User: What chemical problem does this site on the DUF465 domain-containing protein from Sphingomonadales pose?

Expert: Its helices and neighbouring loops set greasy side chains among acids and bases, so a binder must cover nonpolar surface while accommodating both charges. The structures and outcomes here are all predictions, with no measured affinity behind them.

User: The target is: MSEHGQDLHSLFPQATDRLHDLKLNDAHFRTLADRYHALLGEITPIEDGTAPASDERLEDLKKQRLALLDQIGTLIAAEPA

The starting minibinder is: SRRIRRLRRRIRRLIRRIRRLIAAGADEDEIRRLISRLFELIFDFAQAKGLESKFLEFLMKNRGNLTPEQKVDAAANEFIQLESIQ

Predicted structure:
């Protein structure tokens, strides 16, 4: 598994062209992608043991992560406007 | 591995708990919260096995108007499929 196994192209491997188009043309997608990346930056150090967090905090971050992936998946599936 | 075994036990325990609460007619908000927790645990399980994309395909295909029992059953079936790979 690659170090970036949680990047959006790895998570949606059949949507490479769509993700490229969304990145270039959809400001809402860019906002969601930025938030997803920021969440990974918070979750990874907690799981690696390099940053402290309560169990409740980590669970909340993971709920947000899955919610963002759901929203991103919706944009991937939607037709361009 | 120890993480995968721990997650498997937690997932199975949570599925049983949610099913018992549904059968007992428990509070819908609590059931919805526990189903959300179930989905995050199964994602962590998929991630530990390198199968995140498979779980996300399941999530996208199962976004319709499902009852809580249907969501739990679909999640349990996906978990069994994830367990069977590798």
């Amino acid at each position: 598994m690659s170090e970036h196994g949680q990047d959006l192209h790895s998570l949606f491997p059949q949507a490479t062209d769509r993700l490229h188009d969304l990145k270039l043309n959809d400001a809402h997608f860019r906002t969601l992608a930025d938030r997803y990346h920021a969440l990974l930056g918070e979750i990874t150090p907690i799981e690696d043991g390099t940053a402290p967090a309560s169990d409740e905090r980590l669970e909340d971050l993971k709920k947000q992560r899955l919610a963002l992936l759901d929203q991103i998946g919706t944009l991937i599936a939607a037709e361009p406007a | 591995s120890r993480r995968i075994r721990r997650l498997r036990r937690r997932i199975r325990r949570l599925i049983r708990r949610i099913r018992r609460l549904i059968a007992a007619g428990a509070d819908e908000d609590e059931i919805r919260r526990l189903i959300s927790r179930l989905f995050e645990l199964i994602f962590d399980f998929a991630q530990a096995k390198g199968l995140e994309s498979k779980f996300l395909e399941f999530l996208m295909k199962n976004r319709g108007n499902l009852t809580p029992e249907q969501k739990v059953d679909a999640a349990a079936n996906e978990f069994i499929q994830l367990e069977s790979i590798q």

Binder Leu56, in helix 3, rests against target Leu11, Phe12 and Leu69. What does L56M do?

Expert: Computed binding goes up, making this the baseline. Met56 keeps those partners, while binder Phe43 gains target Leu11 and binder Glu52 gains target Gly5. Flexible methionine probably fits this nonpolar patch better.

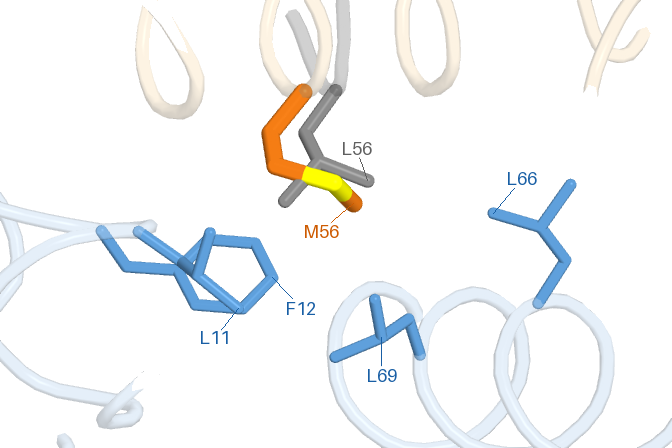
L56M, old side chain gray and new orange, with target Leu11, Phe12, Leu66 and Leu69 in blue. These views use one predicted model apiece and draw its polar contacts as dashes; a bond that most other predictions lack is treated as absent in the text.

User: Binder Glu52, also in helix 3, touches target Gly5 and Leu11. What about E52R?

Expert: It scores far below the baseline, although arginine hydrogen-bonds to the backbone of target His4 and Gly5. Its bulk or positive charge may suit this loop poorly.

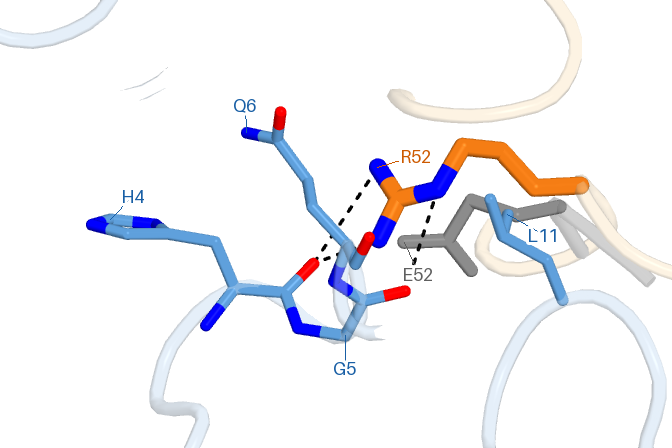
E52R with target His4, Gly5, Gln6 and Leu11.

User: In helix 2, binder Asp44 forms salt bridges with target Lys62 and Arg65, near target Glu47. And D44E?

Expert: Computed binding goes down. Glutamate keeps Lys62 but loses Arg65, and binder Arg3 loses its bridge to target Glu47. The extra length probably misplaces the charge.

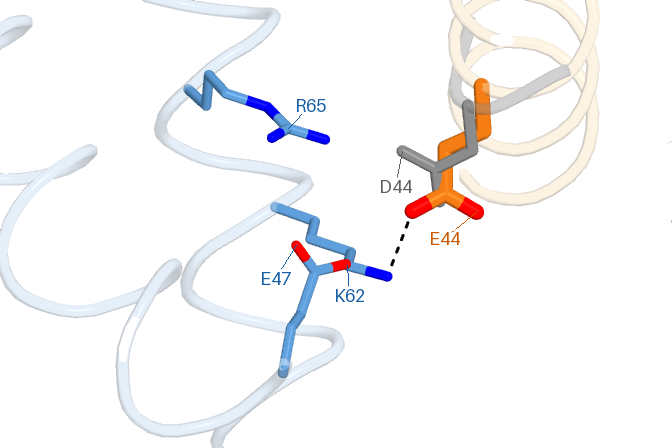
D44E with target Glu47, Lys62 and Arg65.

User: Binder Arg37, in helix 2, now only grazes target Glu59. How does R37N fare?

Expert: The variant scores below the baseline, despite hydrogen bonds to target Glu59 and Lys63. Losing a positive charge near Glu59 may outweigh them.

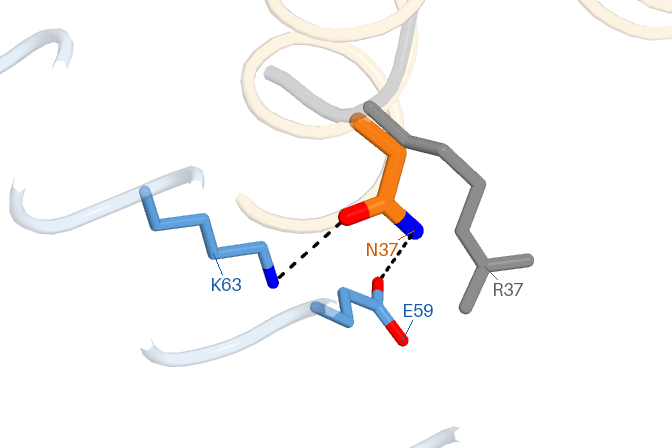
R37N with target Glu59 and Lys63.

User: Back at binder Glu52, against target Gly5 and Leu11, what does E52D give?

Expert: A drop in computed binding. Aspartate retains Leu11 but seems too short to reach Gly5.

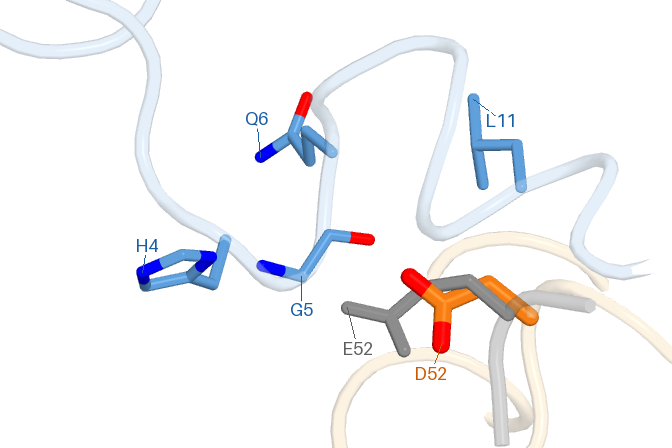
E52D with target His4, Gly5, Gln6 and Leu11.

User: And E52Q, from the same contacts?

Expert: This one scores above the baseline and replaces it. Gln52 keeps both partners and hydrogen-bonds to the target's Gly5 backbone. It plausibly combines glutamate's reach with a hydrogen-bond donor, without arginine's bulk or charge.

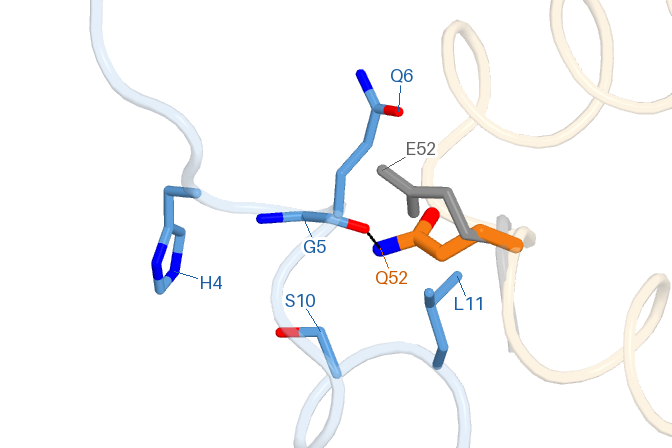
E52Q with target Gly5, Gln6 and Leu11.

User: Neighbouring binder Ser53 lies against target Leu11 and Pro13. What follows from S53A?

Expert: Computed binding holds steady, so serine stays. Alanine touches only Pro13, suggesting the hydroxyl adds little.

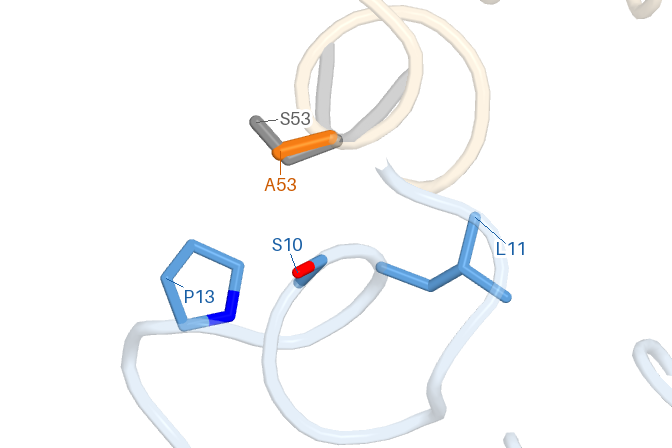
S53A with target Ser10, Leu11 and Pro13.

User: What about D44E, Q47E, Q52G and M56L together? Binder Asp44 pairs with target Lys62 and Arg65, and binder Gln47 hydrogen-bonds to target Gln6. Binder Gln52 holds target Gly5 and Leu11, and binder Met56 meets target Leu11, Phe12 and Leu69.

Expert: Computed binding goes down sharply. Target Arg65 trades its bridge to binder position 44 for one to the binder's new Glu47. Binder Gly52 loses the hydrogen bond, while binder Leu56 keeps methionine's partners. Glutamate at 44 and leucine at 56 each scored lower separately, but no single mutation can take the blame.

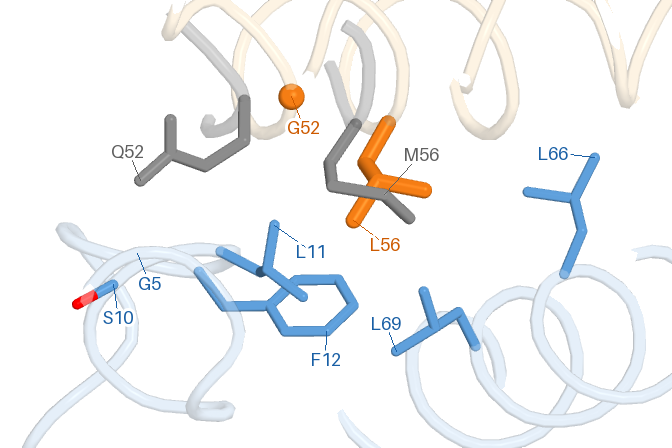
M56L and Q52G with target Gly5, Leu11, Phe12 and Leu69.

User: Binder Leu59, in helix 3, just brushes target Leu66. What does L59R do?

Expert: It scores level with the baseline and is not kept. Arginine lies along Leu66 and forms a salt bridge with target Asp70, but binder Met60 loses touch with Asp70, perhaps offsetting that.

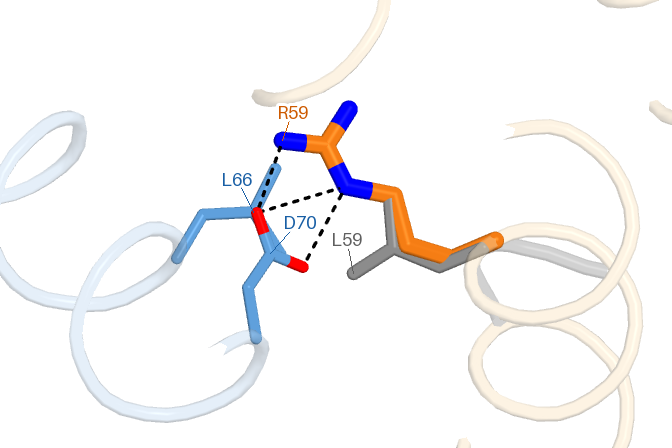
L59R with target Leu66 and Asp70.

User: Binder Glu78, in helix 4, has no lasting target contact. And E78H?

Expert: Computed binding is essentially unchanged. Histidine finds no partner either, as expected away from the interface.

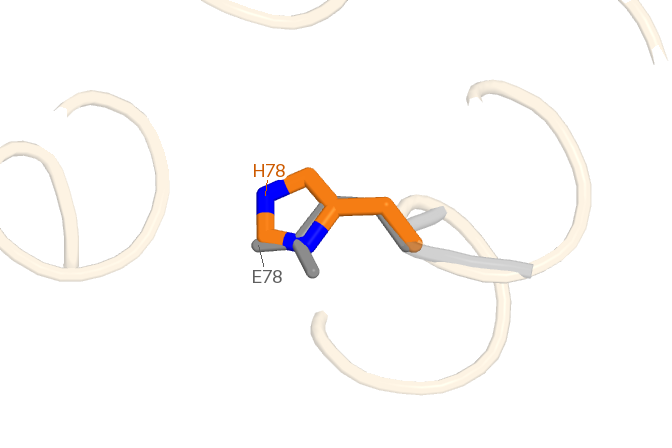
E78H, with no target residue close enough to draw.

User: Binder Met60, in helix 3, covers target Asp70 and Gly73. How does M60R compare?

Expert: The two score about the same. Arginine makes no lasting contact, even with Asp70 nearby, so methionine's contacts probably contribute little.

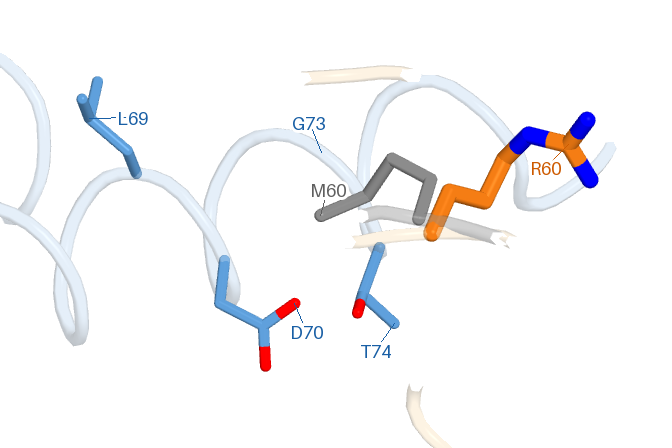
M60R with target Asp70, Gly73 and Thr74.

User: Binder Arg33, in helix 2, skims target Glu59. What about R33K?

Expert: Computed binding hardly moves. Lysine loses that faint contact, which was probably marginal.

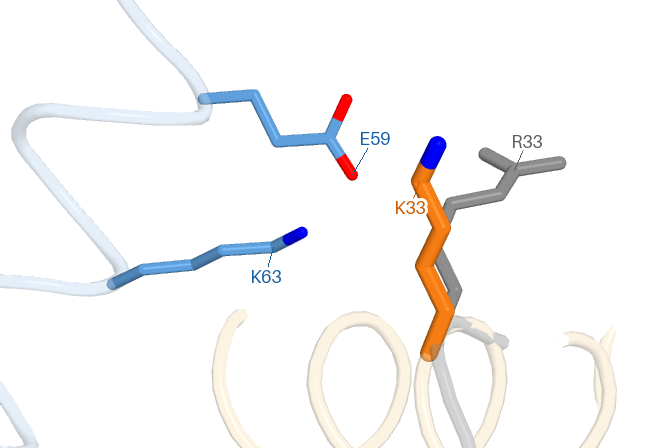
R33K with target Glu59 and Lys63.

User: Returning to binder Met60, over target Asp70 and Gly73, what does M60Y give?

Expert: A tie with the baseline. Tyrosine meets target Ala77 instead, again suggesting a tolerant position, and methionine stays.

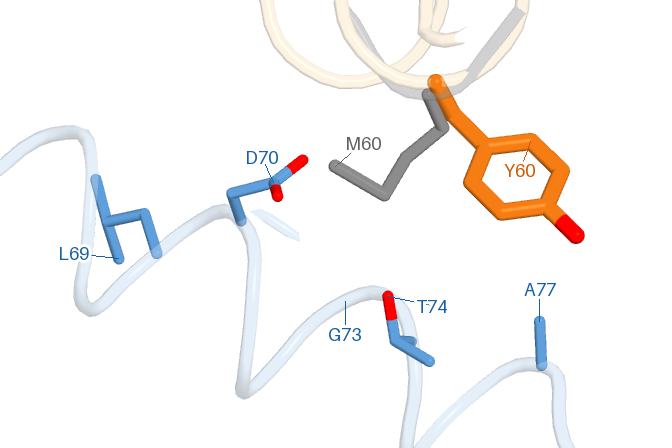
M60Y with target Asp70, Gly73 and Ala77.

User: What about E40V, Q47I, A48E and L59R together? In helix 2, binder Glu40 touches target Lys62, Lys63 and Leu66 and hydrogen-bonds to the Lys63 backbone, near target Glu59. Binder Gln47 hydrogen-bonds to target Gln6, binder Ala48 has no steady partner, and binder Leu59 brushes target Leu66.

Expert: Computed binding goes up, and all four join the baseline. Binder Val40 nestles against target Lys62 and Lys63, with no charge to repel Glu59. Binder Ile47 leans on target Gln6, and binder Glu48 finds no partner. Binder Arg59 bridges to target Asp70, while binder Arg63 loses its own bridge there. Relieved repulsion may help, but the credit cannot be divided, and L59R alone made no difference.

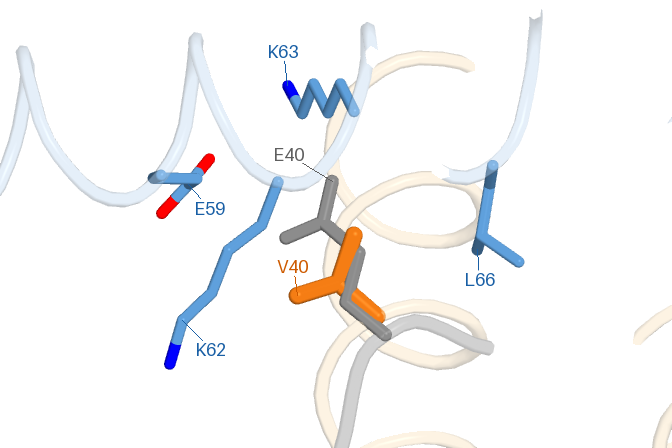
E40V with target Glu59, Lys62, Lys63 and Leu66.

User: Binder Arg63, in a loop, hydrogen-bonds to target Thr74 and the Asp70 backbone. What happens with R63F?

Expert: It scores on a par with the baseline. Phenylalanine makes no steady contact, so those bonds, perhaps exposed to water, seem dispensable.

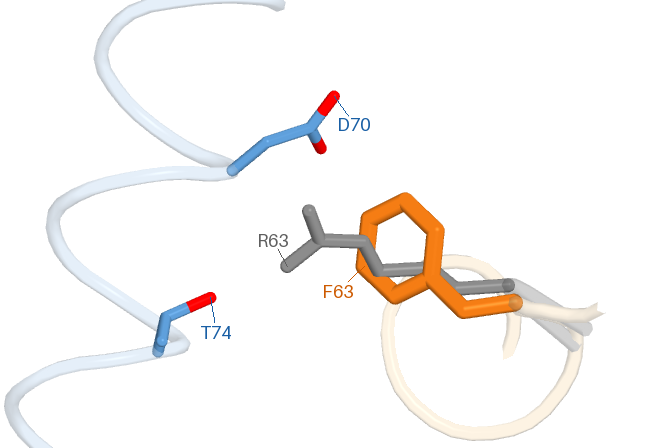
R63F with target Asp70 and Thr74.

User: Binder Arg33 now grazes target Lys63. And R33V?

Expert: Computed binding stays about where it is. Valine also grazes Lys63, suggesting that neither length nor charge matters much here.

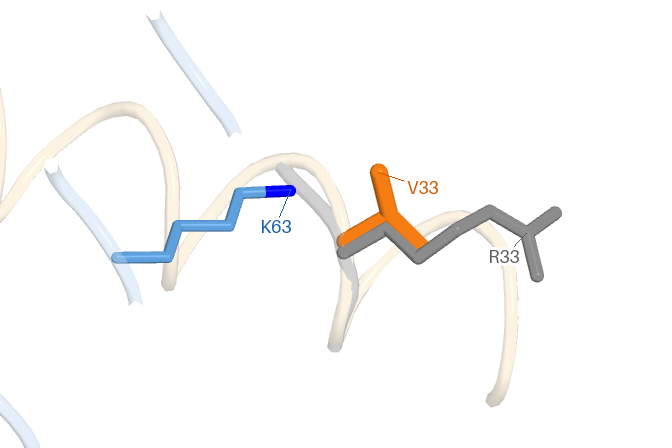
R33V with target Lys63.

User: Binder Ser36, in helix 2, rests on target Lys63. How does S36G fare?

Expert: It scores neither above nor below the baseline. Glycine leaves only a faint contact, so serine's was probably minor.

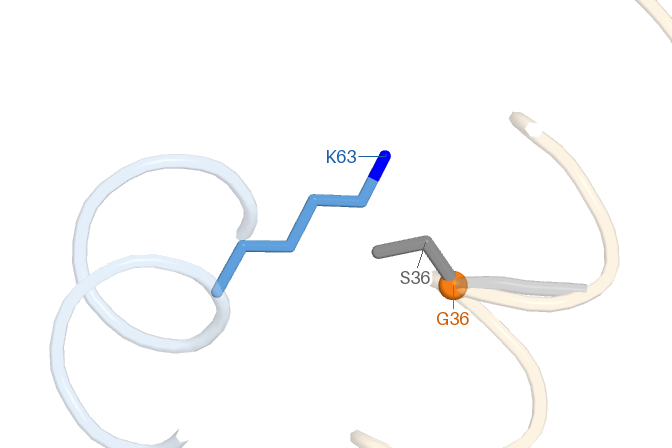
S36G with target Lys63.

User: Binder Arg59 lies along target Leu66 and pairs with target Asp70. What does R59Y do?

Expert: Computed binding is much the same, and arginine stays. Tyrosine touches both residues, while binder Arg63 regains its salt bridge to Asp70, possibly compensating.

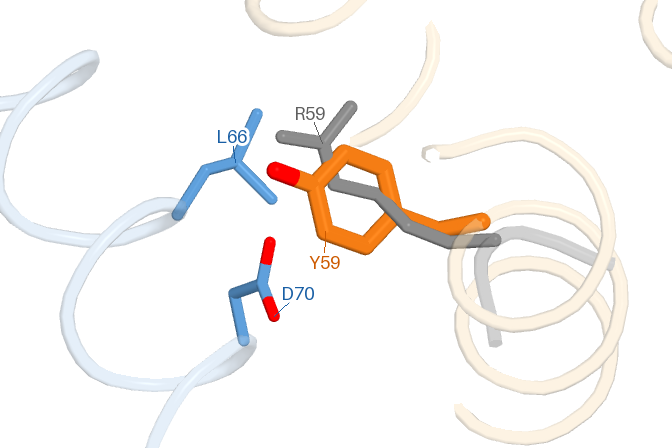
R59Y with target Leu66 and Asp70.

User: Which design comes out best overall?

Expert: The one carrying E40V, Q47I, A48E, E52Q, L56M and L59R. Its computed binding is far above the starting design's, and its interface is predicted with confidence.

Its sequence is: SRRIRRLRRRIRRLIRRIRRLIAAGADEDEIRRLISRLFVLIFDFAIEKGLQSKFMEFRMKNRGNLTPEQKVDAAANEFIQLESIQ

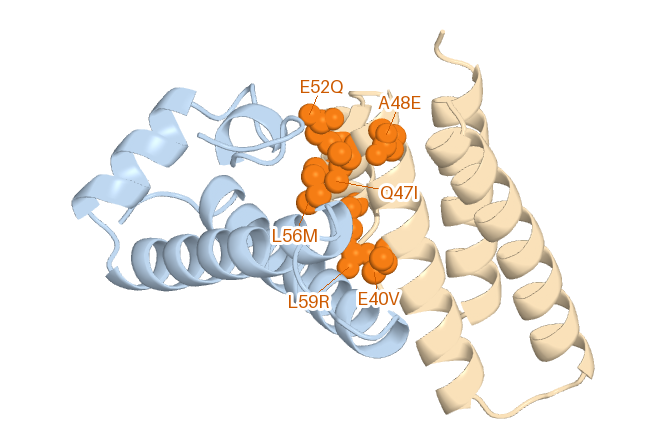
The final complex, target pale blue and binder pale orange, with side chains that differ from the start as orange spheres.

User: So what does this target want from a binder?

Expert: The predictions favor a nonpolar centre with carefully placed polar groups around it. Binder Met56, preferred over leucine, covers target Leu11, Phe12 and Leu69. Beside it, binder Phe43 meets target Leu11, Arg65, Leu66 and Leu69, though it was never varied.

Around that centre, they favor neutral glutamine at binder position 52 for the target's Gly5 backbone, short aspartate at 44 for target Lys62 and Arg65, and arginine at 37 near target Glu59. Binder Val40, Ile47, Glu48 and Arg59 are supported only as a group. Binder positions 33, 36, 53, 59, 60, 63 and 78 tolerate the single mutations tried, without gaining from them.

The predictions argue against arginine or aspartate at binder position 52, glutamate at 44 and asparagine at 37. They also caution against judging a mutation by its new hydrogen bonds, which can appear even as computed binding goes down.